Designing an antibody Fv against a tenascin-X-like protein

A surface made mostly of beta strands, where charged and polar side chains stand among aromatic rings and prolines, poses a double problem. A binder must cover the nonpolar parts while replacing the water it strips from the polar ones. The site explored here was of this kind, on a tenascin-X-like protein from Boreoeutheria, possibly a single domain of it. All structures and binding outcomes below came from a model, and none was measured.

Target sequence: MTTEAPSITAPEPPTKPRLGELTVTDATPDSLHLSWTVPEGQFDHFLVQYKNGDGQPKAVRVPGYEGGVTVSGLQPDHKYKMNLYGFHGGQRVGPVSAIG

Starting Fv: VH: QVQLQQSDAELVKPGASVKISCKASGYTFTDYEMHWVKQKPEQGLEWIGYIEPKDGSTKYNEKFKGKATLTADKSSSTAYMQLNSLTSEDSAVYFCKMGLYLYWGQGTTLTVSS VL: DIVMTQSQKFMSTSLGNRVSVTCKASQNIAIFLAWFQQKPGQSPKTLIYSISKRLSGVPDRFTGSGSGTDFTLTINNVQSEDLAEYFCQQAKLDPLTFGGGTKLEIK

Computed backbone of the complex, before any changes:
Amino acid sequence: MTTEAPSITAPEPPTKPRLGELTVTDATPDSLHLSWTVPEGQFDHFLVQYKNGDGQPKAVRVPGYEGGVTVSGLQPDHKYKMNLYGFHGGQRVGPVSAIG
Amino acid sequence: QVQLQQSDAELVKPGASVKISCKASGYTFTDYEMHWVKQKPEQGLEWIGYIEPKDGSTKYNEKFKGKATLTADKSSSTAYMQLNSLTSEDSAVYFCKMGLYLYWGQGTTLTVSS
Amino acid sequence: DIVMTQSQKFMSTSLGNRVSVTCKASQNIAIFLAWFQQKPGQSPKTLIYSISKRLSGVPDRFTGSGSGTDFTLTINNVQSEDLAEYFCQQAKLDPLTFGGGTKLEIK
């Protein structure tokens, strides 16, 4: 006669983090402040990408505990498409985009 | 155990092209960027760029635009770097690297000699 | 581009000593700092990422510290196998950039 050990169920699987809205705030002639939300989960870090007026790609990384960044050195009167990605366990999530 | 296995050393003539491979194992290939780095003796390390294997998107150091082309084959978990129009300045050891900082390949020595 | 400076090109020490390798960034790089070890004839090996996090399998005698622009790799109880060159790298901004390296010799 064998005794049956109680089973222990695993915790719920981790939820894949989700990027919220990316917004442009506090524009100056040569800088933009970007803000975003993380409605679900957490990211290790973020990547902000945009192109200069001549099409040169630019990128900056932001720690996962931040919800915004100021991008400086921009040309006045130029519109920039900003792309935001989040990274979770190396996995790239996004982009979400905004124009400023 | 993560391993990045690079192709063998190459000896090539100026003007030629070469394609260096980096086969990944021990992790999910499409979860991480694959970065490439150049090392010349006494000149240190230079970042070439990366590829995102999931969708094939790339980012290059401006210094290497037109010199390097990065590709990836998801089905074989292999990243590739092609170097074009080779000169003696391209003689170096080239490394693939998993993500921003994690694991390095063993390196591929490229010698460009006439 | 962010310039990473390792002002010590060469360092010499004895077995069992504590050494510190320094790295300075030309601007604030937040947490985006890593340390690599490259032994003669070998590829680099990651020791530390995000300033102070050891990669799995790295001995705990390697520690990283610092913030913002000033960073230190400390090697406690130096062993003969620590004969290597040590590089820092930033990943705050593309292009990613490396320090010039610090060669550690064991007397």

Numbering runs sequentially along each chain, without an antibody numbering scheme. Binder residues are marked VH or VL, and unmarked residues belong to the target.

In the starting model, VL Phe32 lay against His45, Arg61, Val62 and Pro63. CDR-L3 hydrogen-bonded to Arg61 and formed a salt bridge with it, while the VH loops reached Gln49, Pro57, Arg61, Gly90 and Arg92. This design was the first lead, and each round was built on, and compared with, the current lead.

Round 1 made VH E52Q in CDR-H2, where the glutamate rested against Arg92. Predicted binding was essentially unchanged, and the mutation was not kept. The glutamine only grazed Phe87 and Arg92, but VH Asp55 picked up a salt bridge to Arg92, perhaps making up for the missing charge.

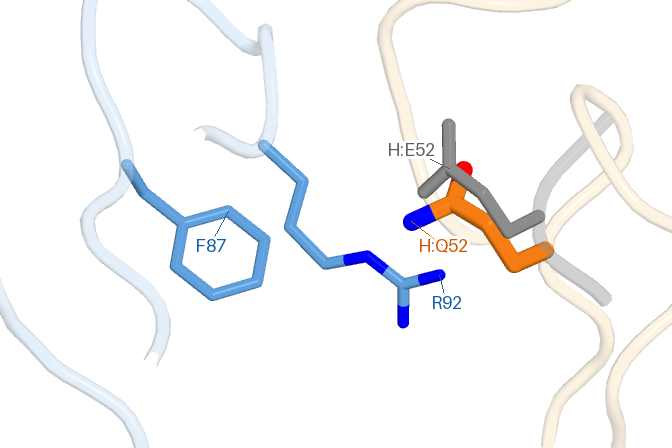
VH E52Q beside Phe87 and Arg92, with the old side chain gray, the new one orange and target residues blue. The close-ups each come from a single predicted structure, whose polar contacts are dashed; a bond that most other predictions lack is treated as absent in the text.

Round 2 tried VH D31Q, at a CDR-H1 aspartate that brushed Gly90 and Gln91. The model saw no real difference, so the lead stood. The glutamine skimmed Gly89 and Gly90, trading one marginal contact for another.

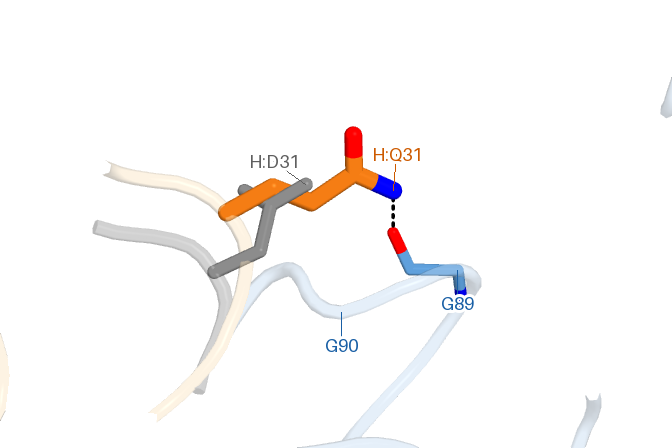
VH D31Q near Gly89 and Gly90.

Round 3 combined VH S57M with VL I31Y/K92Q. VH Ser57 had no stable contact, VL Ile31 leaned on Pro63 and Tyr65, and VL Lys92 hydrogen-bonded to the Arg61 backbone. The result was a predicted loss, and the set was dropped. The pose shifted: VH Met57 met Arg92, VL Tyr31 added hydrogen bonds to the backbone of Asp44 and Gly64, and VL Gln92 kept the Arg61 bonds while touching Val60. These contacts look favorable and do not explain the loss.

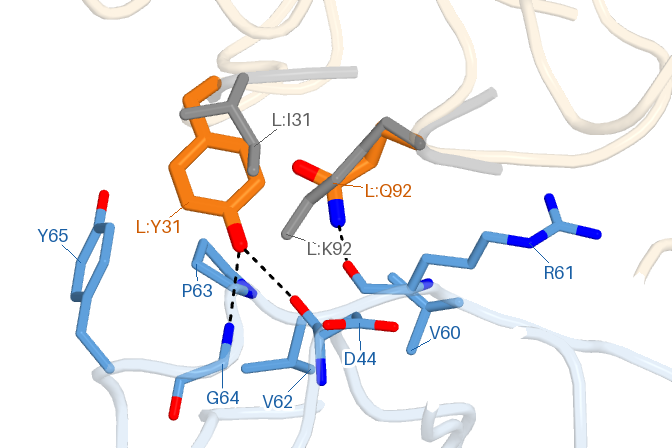
VL I31Y/K92Q with Asp44 and the stretch from Val60 to Tyr65.

Round 4 introduced VL F32E, replacing the CDR-L1 ring that covered His45, Arg61, Val62 and Pro63. A predicted loss followed, and the model could not place the variant with confidence. An acid near an arginine can look attractive, but this patch probably needed a broad nonpolar face, which a water-loving carboxylate cannot supply.

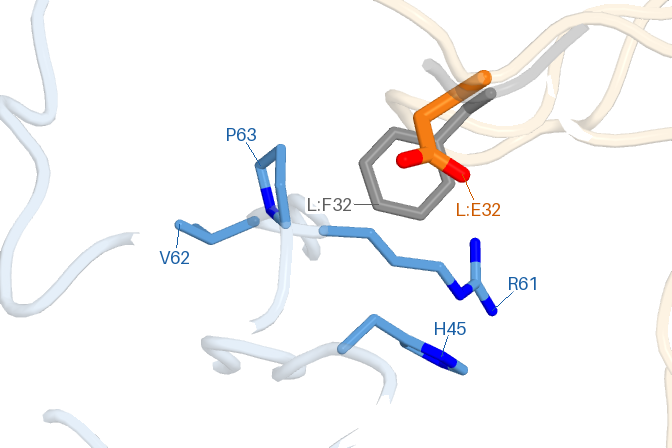
VL F32E laid onto the earlier pose, with His45, Arg61, Val62 and Pro63.

Round 5 joined VH Y32I/Y50W to VL F32D. VH Tyr32 sat against Gly90, VH Tyr50 hydrogen-bonded to Gln49, and VL Phe32 covered the patch just described. The predicted loss was large, with no reliable pose. Another acid at VL position 32 was a plausible cause, given round 4, though either VH mutation could have contributed.

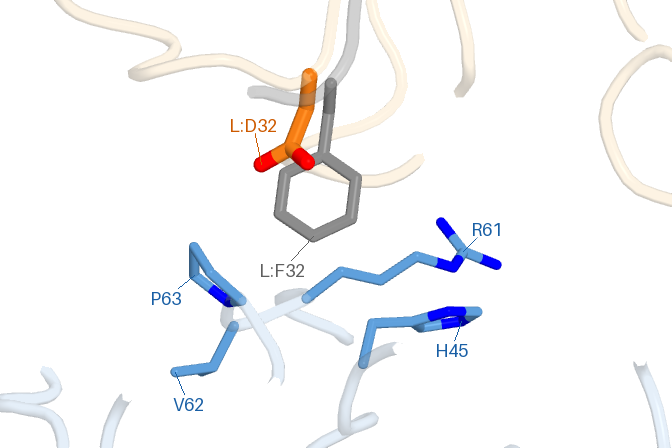
VL F32D laid onto the earlier pose, with His45, Arg61, Val62 and Pro63.

Round 6 tested VH K54F/L100I with VL D94E. VH Lys54 had no lasting contact, VH Leu100 of CDR-H3 pressed against Arg61, and VL Asp94 formed the salt bridge to that arginine. This produced a large predicted loss and left the binding geometry uncertain. Two of the mutations looked conservative, yet moving a branch point and lengthening an acid may both have disturbed the fit around Arg61. None could be blamed individually.

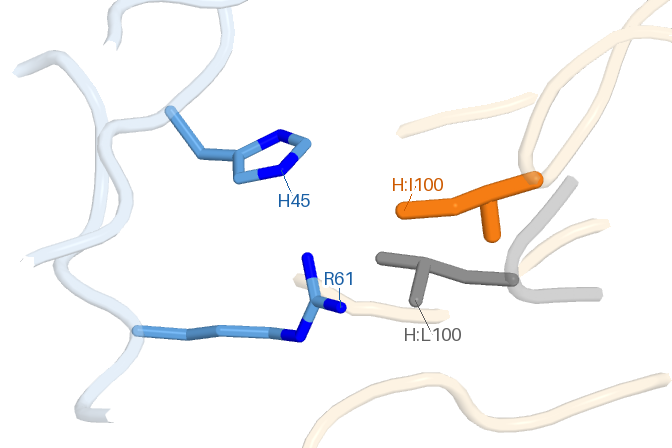
VH L100I near His45 and Arg61.

Round 7 made VH E33I, at a CDR-H1 glutamate in faint contact with Arg61 and Phe87. It gave a predicted loss, without a trustworthy pose. Light as its contacts were, the acid may have helped offset the positive charge of the site, as isoleucine could not.

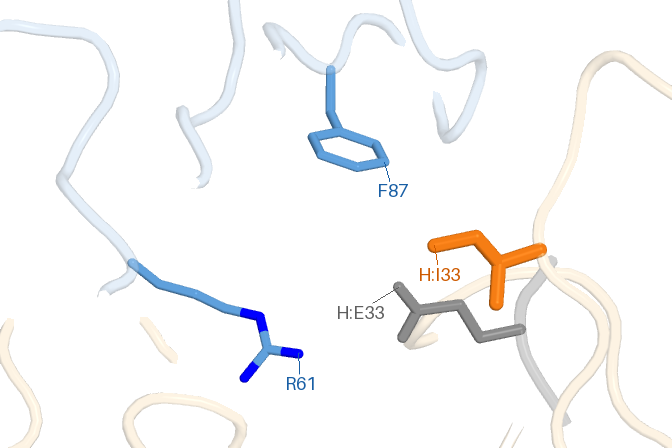
VH E33I near Arg61 and Phe87.

Round 8 brought together VH Y50G/L100E and VL I31W, at residues that touched, respectively, Gln49, Arg61, and Pro63 with Tyr65. The model returned a large predicted loss and no dependable placement. Removing a ring, charging a nonpolar contact and adding bulk could each have been costly. None of the mutations from rounds 4 to 8 was kept.

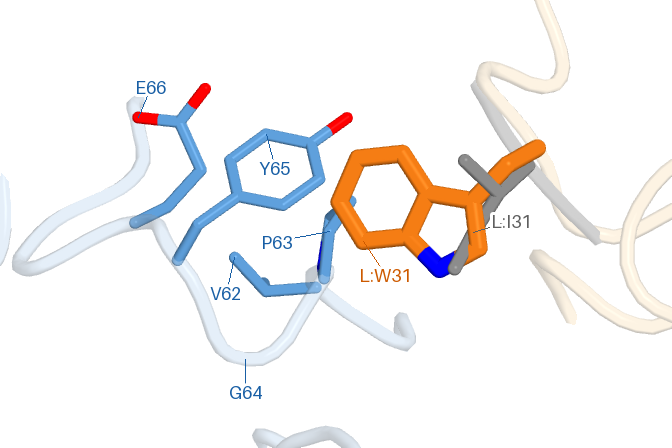
VL I31W laid onto the earlier pose, beside the stretch from Val62 to Glu66.

Round 9 tried VH E33D, shortening the glutamate that brushed Arg61 and Phe87. This was a predicted gain, and the variant became the current lead. VH Asp33 formed a salt bridge with Arg92. In this model VH Glu52 also paired with Arg92, and VH Asp31 hydrogen-bonded to Gln91 and the Arg92 backbone. Taken with round 7, this suggested that the position suited an acid, and that the shorter one placed its charge better.

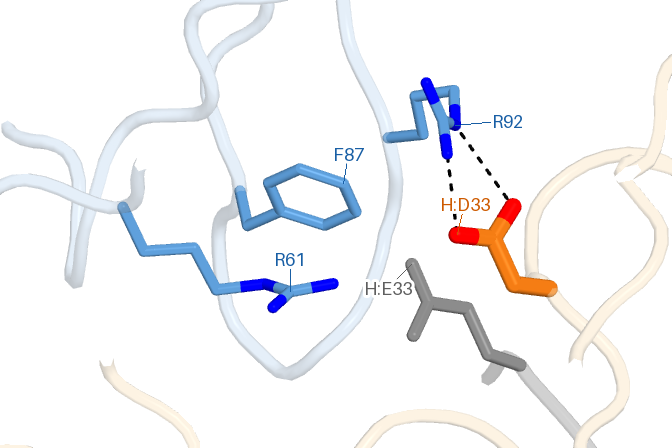
VH E33D with Arg61, Phe87 and Arg92.

Round 10 combined VH D31E/T58S with VL K92F. VH Asp31 held Gln91 and the Arg92 backbone, VH Thr58 had no steady partner, and VL Lys92 was bonded to the Arg61 backbone. Predicted binding stayed about level, and the lead was retained. The pose, however, was different: VL Phe92 lay on Leu47 and Ala59 with a backbone hydrogen bond to Gln49, while VH Glu31 made one to Lys16. Similar outcomes can evidently conceal different interfaces.

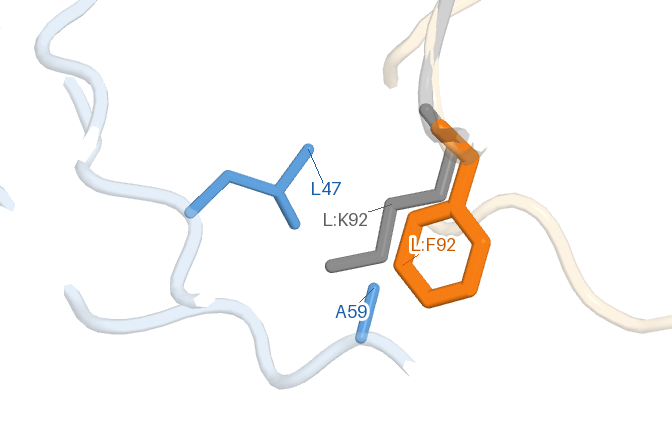
VL K92F with Leu47 and Ala59, the old binder laid onto the new pose.

Round 11 made VL K92L alone, at the same lysine bonded to the Arg61 backbone. A large predicted loss ruled it out. The Fv again took a different pose, with VL Leu92 against Leu47 and the Arg61 bonds gone. Glutamine had preserved those bonds and neither hydrophobic replacement did, so a nonpolar side chain here may favor other arrangements. Why round 10 escaped the penalty was unclear, since it carried other mutations too.

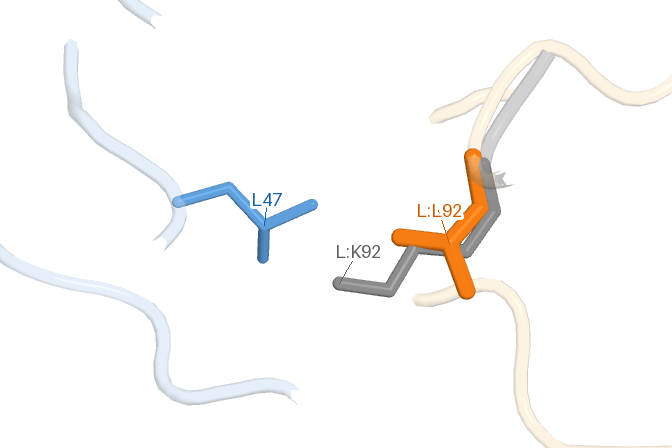
VL K92L with Leu47, the old binder laid onto the new pose.

Round 12 returned to VH E52Q, where the glutamate now both touched Arg92 and formed a salt bridge with it. This time there was a predicted gain, and the mutation joined the lead. VH Gln52 stayed against Arg92 and hydrogen-bonded to it. With VH Asp33 already pairing with that arginine, a neutral amide may have fitted better than a second acid. The only difference from round 1 was VH E33D, so the value of this mutation depended on its neighbor.

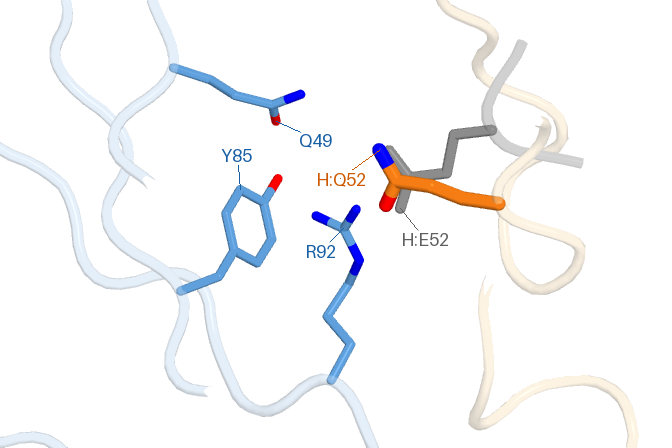
VH E52Q with Gln49, Tyr85 and Arg92.

Round 13 paired VH S57F with VL S52T/A91G. Neither serine had a stable contact, and VL Ala91 made a backbone hydrogen bond to Arg61. The set delivered a predicted gain and was carried forward whole. In a shifted pose, VH Phe57 lay on Gln49 and Pro57, and VH Gln52 gained a hydrogen bond to Gln49. VL Thr52 remained out of contact, and VL Gly91 only grazed Arg61. Aromatic rings stack well on proline, which made the phenylalanine an appealing explanation, but no variant isolated it.

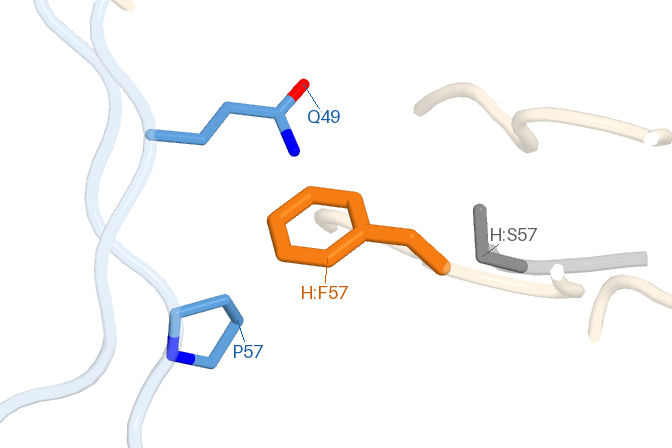
VH S57F with Gln49 and Pro57.

Round 14 reversed a charge with VH K54E, at a CDR-H2 lysine with no regular target contact. Another predicted gain made this the current lead. VH Glu54 came only lightly against Arg92, while VH Lys59 regained contact with Pro57. With no new salt bridge, the benefit may have been longer-range, from replacing a positive charge near an arginine with a negative one.

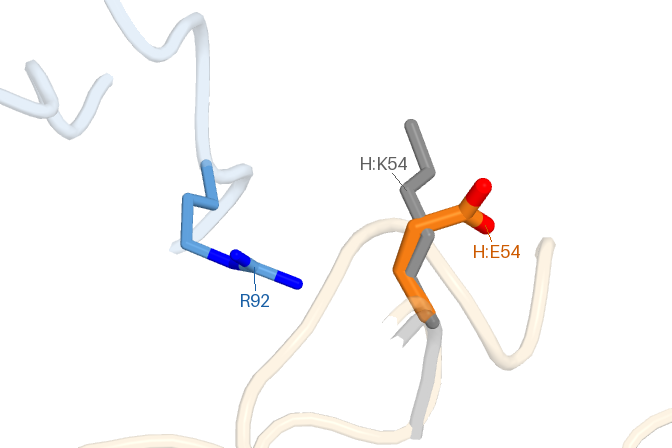
VH K54E near Arg92.

Round 15 tested VH T58S, at a threonine that just reached Pro57. There was no appreciable predicted change, and the threonine stayed. Serine made the same faint contact, suggesting that the methyl group mattered little.

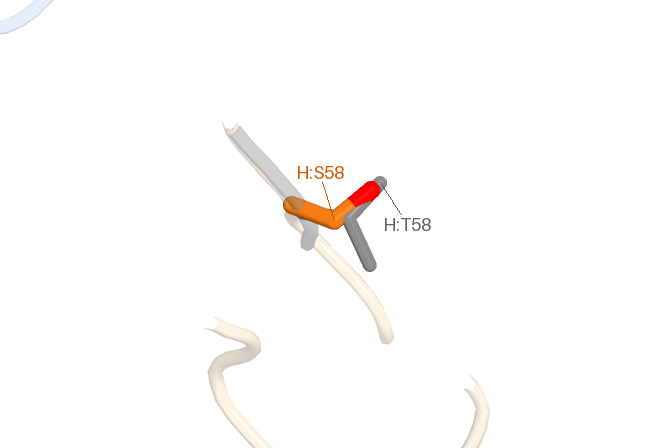
VH T58S, with no target residue close enough to be drawn.

Round 16 tried VH L100W, enlarging the leucine that pressed against Arg61. The variant showed a predicted loss and was set aside. The tryptophan lost the Arg61 contact and merely brushed His45, probably because it was too bulky for the space leucine had filled.

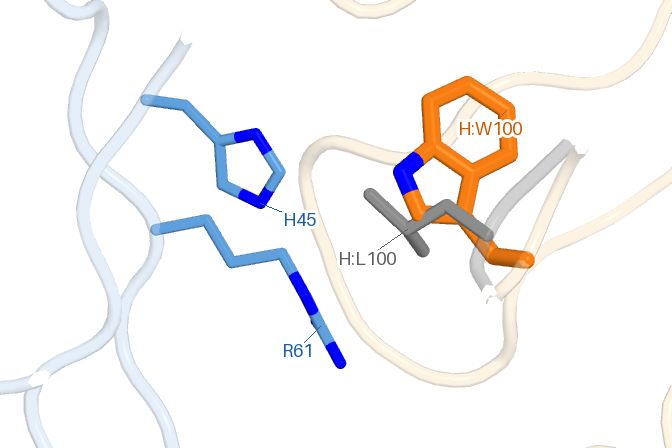
VH L100W with His45 and Arg61.

Round 17 made VL D94Y, at the CDR-L3 aspartate paired with Arg61. The predicted loss was large, and the lead held. VL Tyr94 touched Ala59 and hydrogen-bonded to Arg61, and VH Lys59 gained a bond to the Pro57 backbone. These neutral contacts apparently could not replace the salt bridge.

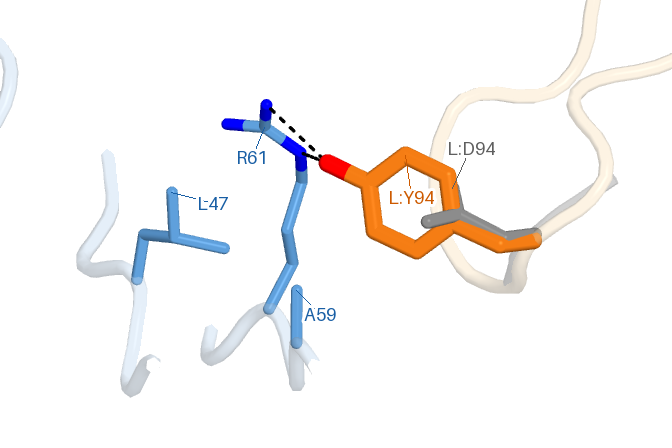
VL D94Y with Leu47, Ala59 and Arg61.

The best design overall was the lead from round 14, carrying VH E33D/E52Q/K54E/S57F and VL S52T/A91G. It showed a large predicted gain over the start, and its interface was modelled with confidence.

Final Fv: VH: QVQLQQSDAELVKPGASVKISCKASGYTFTDYDMHWVKQKPEQGLEWIGYIQPEDGFTKYNEKFKGKATLTADKSSSTAYMQLNSLTSEDSAVYFCKMGLYLYWGQGTTLTVSS VL: DIVMTQSQKFMSTSLGNRVSVTCKASQNIAIFLAWFQQKPGQSPKTLIYSITKRLSGVPDRFTGSGSGTDFTLTINNVQSEDLAEYFCQQGKLDPLTFGGGTKLEIK

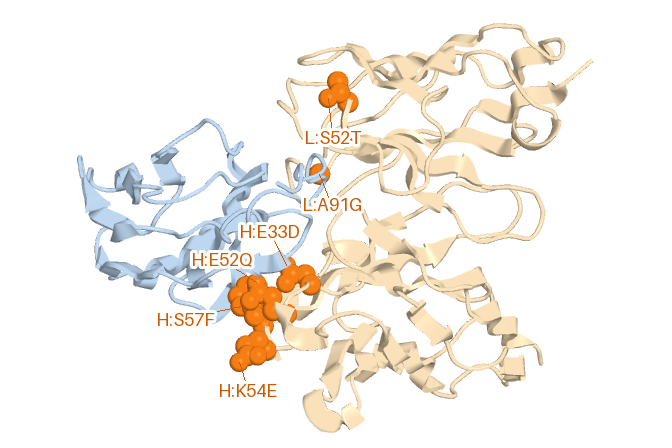
The final complex, with the target pale blue, the binder pale orange and side chains that differ from the start as orange spheres.

The predictions favored a binder built around the target's Arg61 and Arg92. Around Arg61, they favored a short acid at VL Asp94, a moderately sized nonpolar side chain at VH Leu100, and an aromatic ring at VL Phe32 that also covered His45, Val62 and Pro63. Polar VL Lys92 kept a hydrogen bond to the Arg61 backbone. Around Arg92, they favored a short acid at VH Asp33, an amide beside it at VH Gln52, and a negative charge at VH Glu54.

Other contacts rounded out the modelled interface, though their separate worth was not established. VH Asp31 and VH Tyr32 held the stretch from Gly90 to Arg92, VH Phe57 and VH Lys59 covered Pro57, VL Ile31 met Pro63, and VL Lys53 paired with Asp44. The predictions argued against an acid at VL position 32, a bulky ring at VH position 100, leucine at VL position 92, and removing the charge at VH position 33 or VL position 94.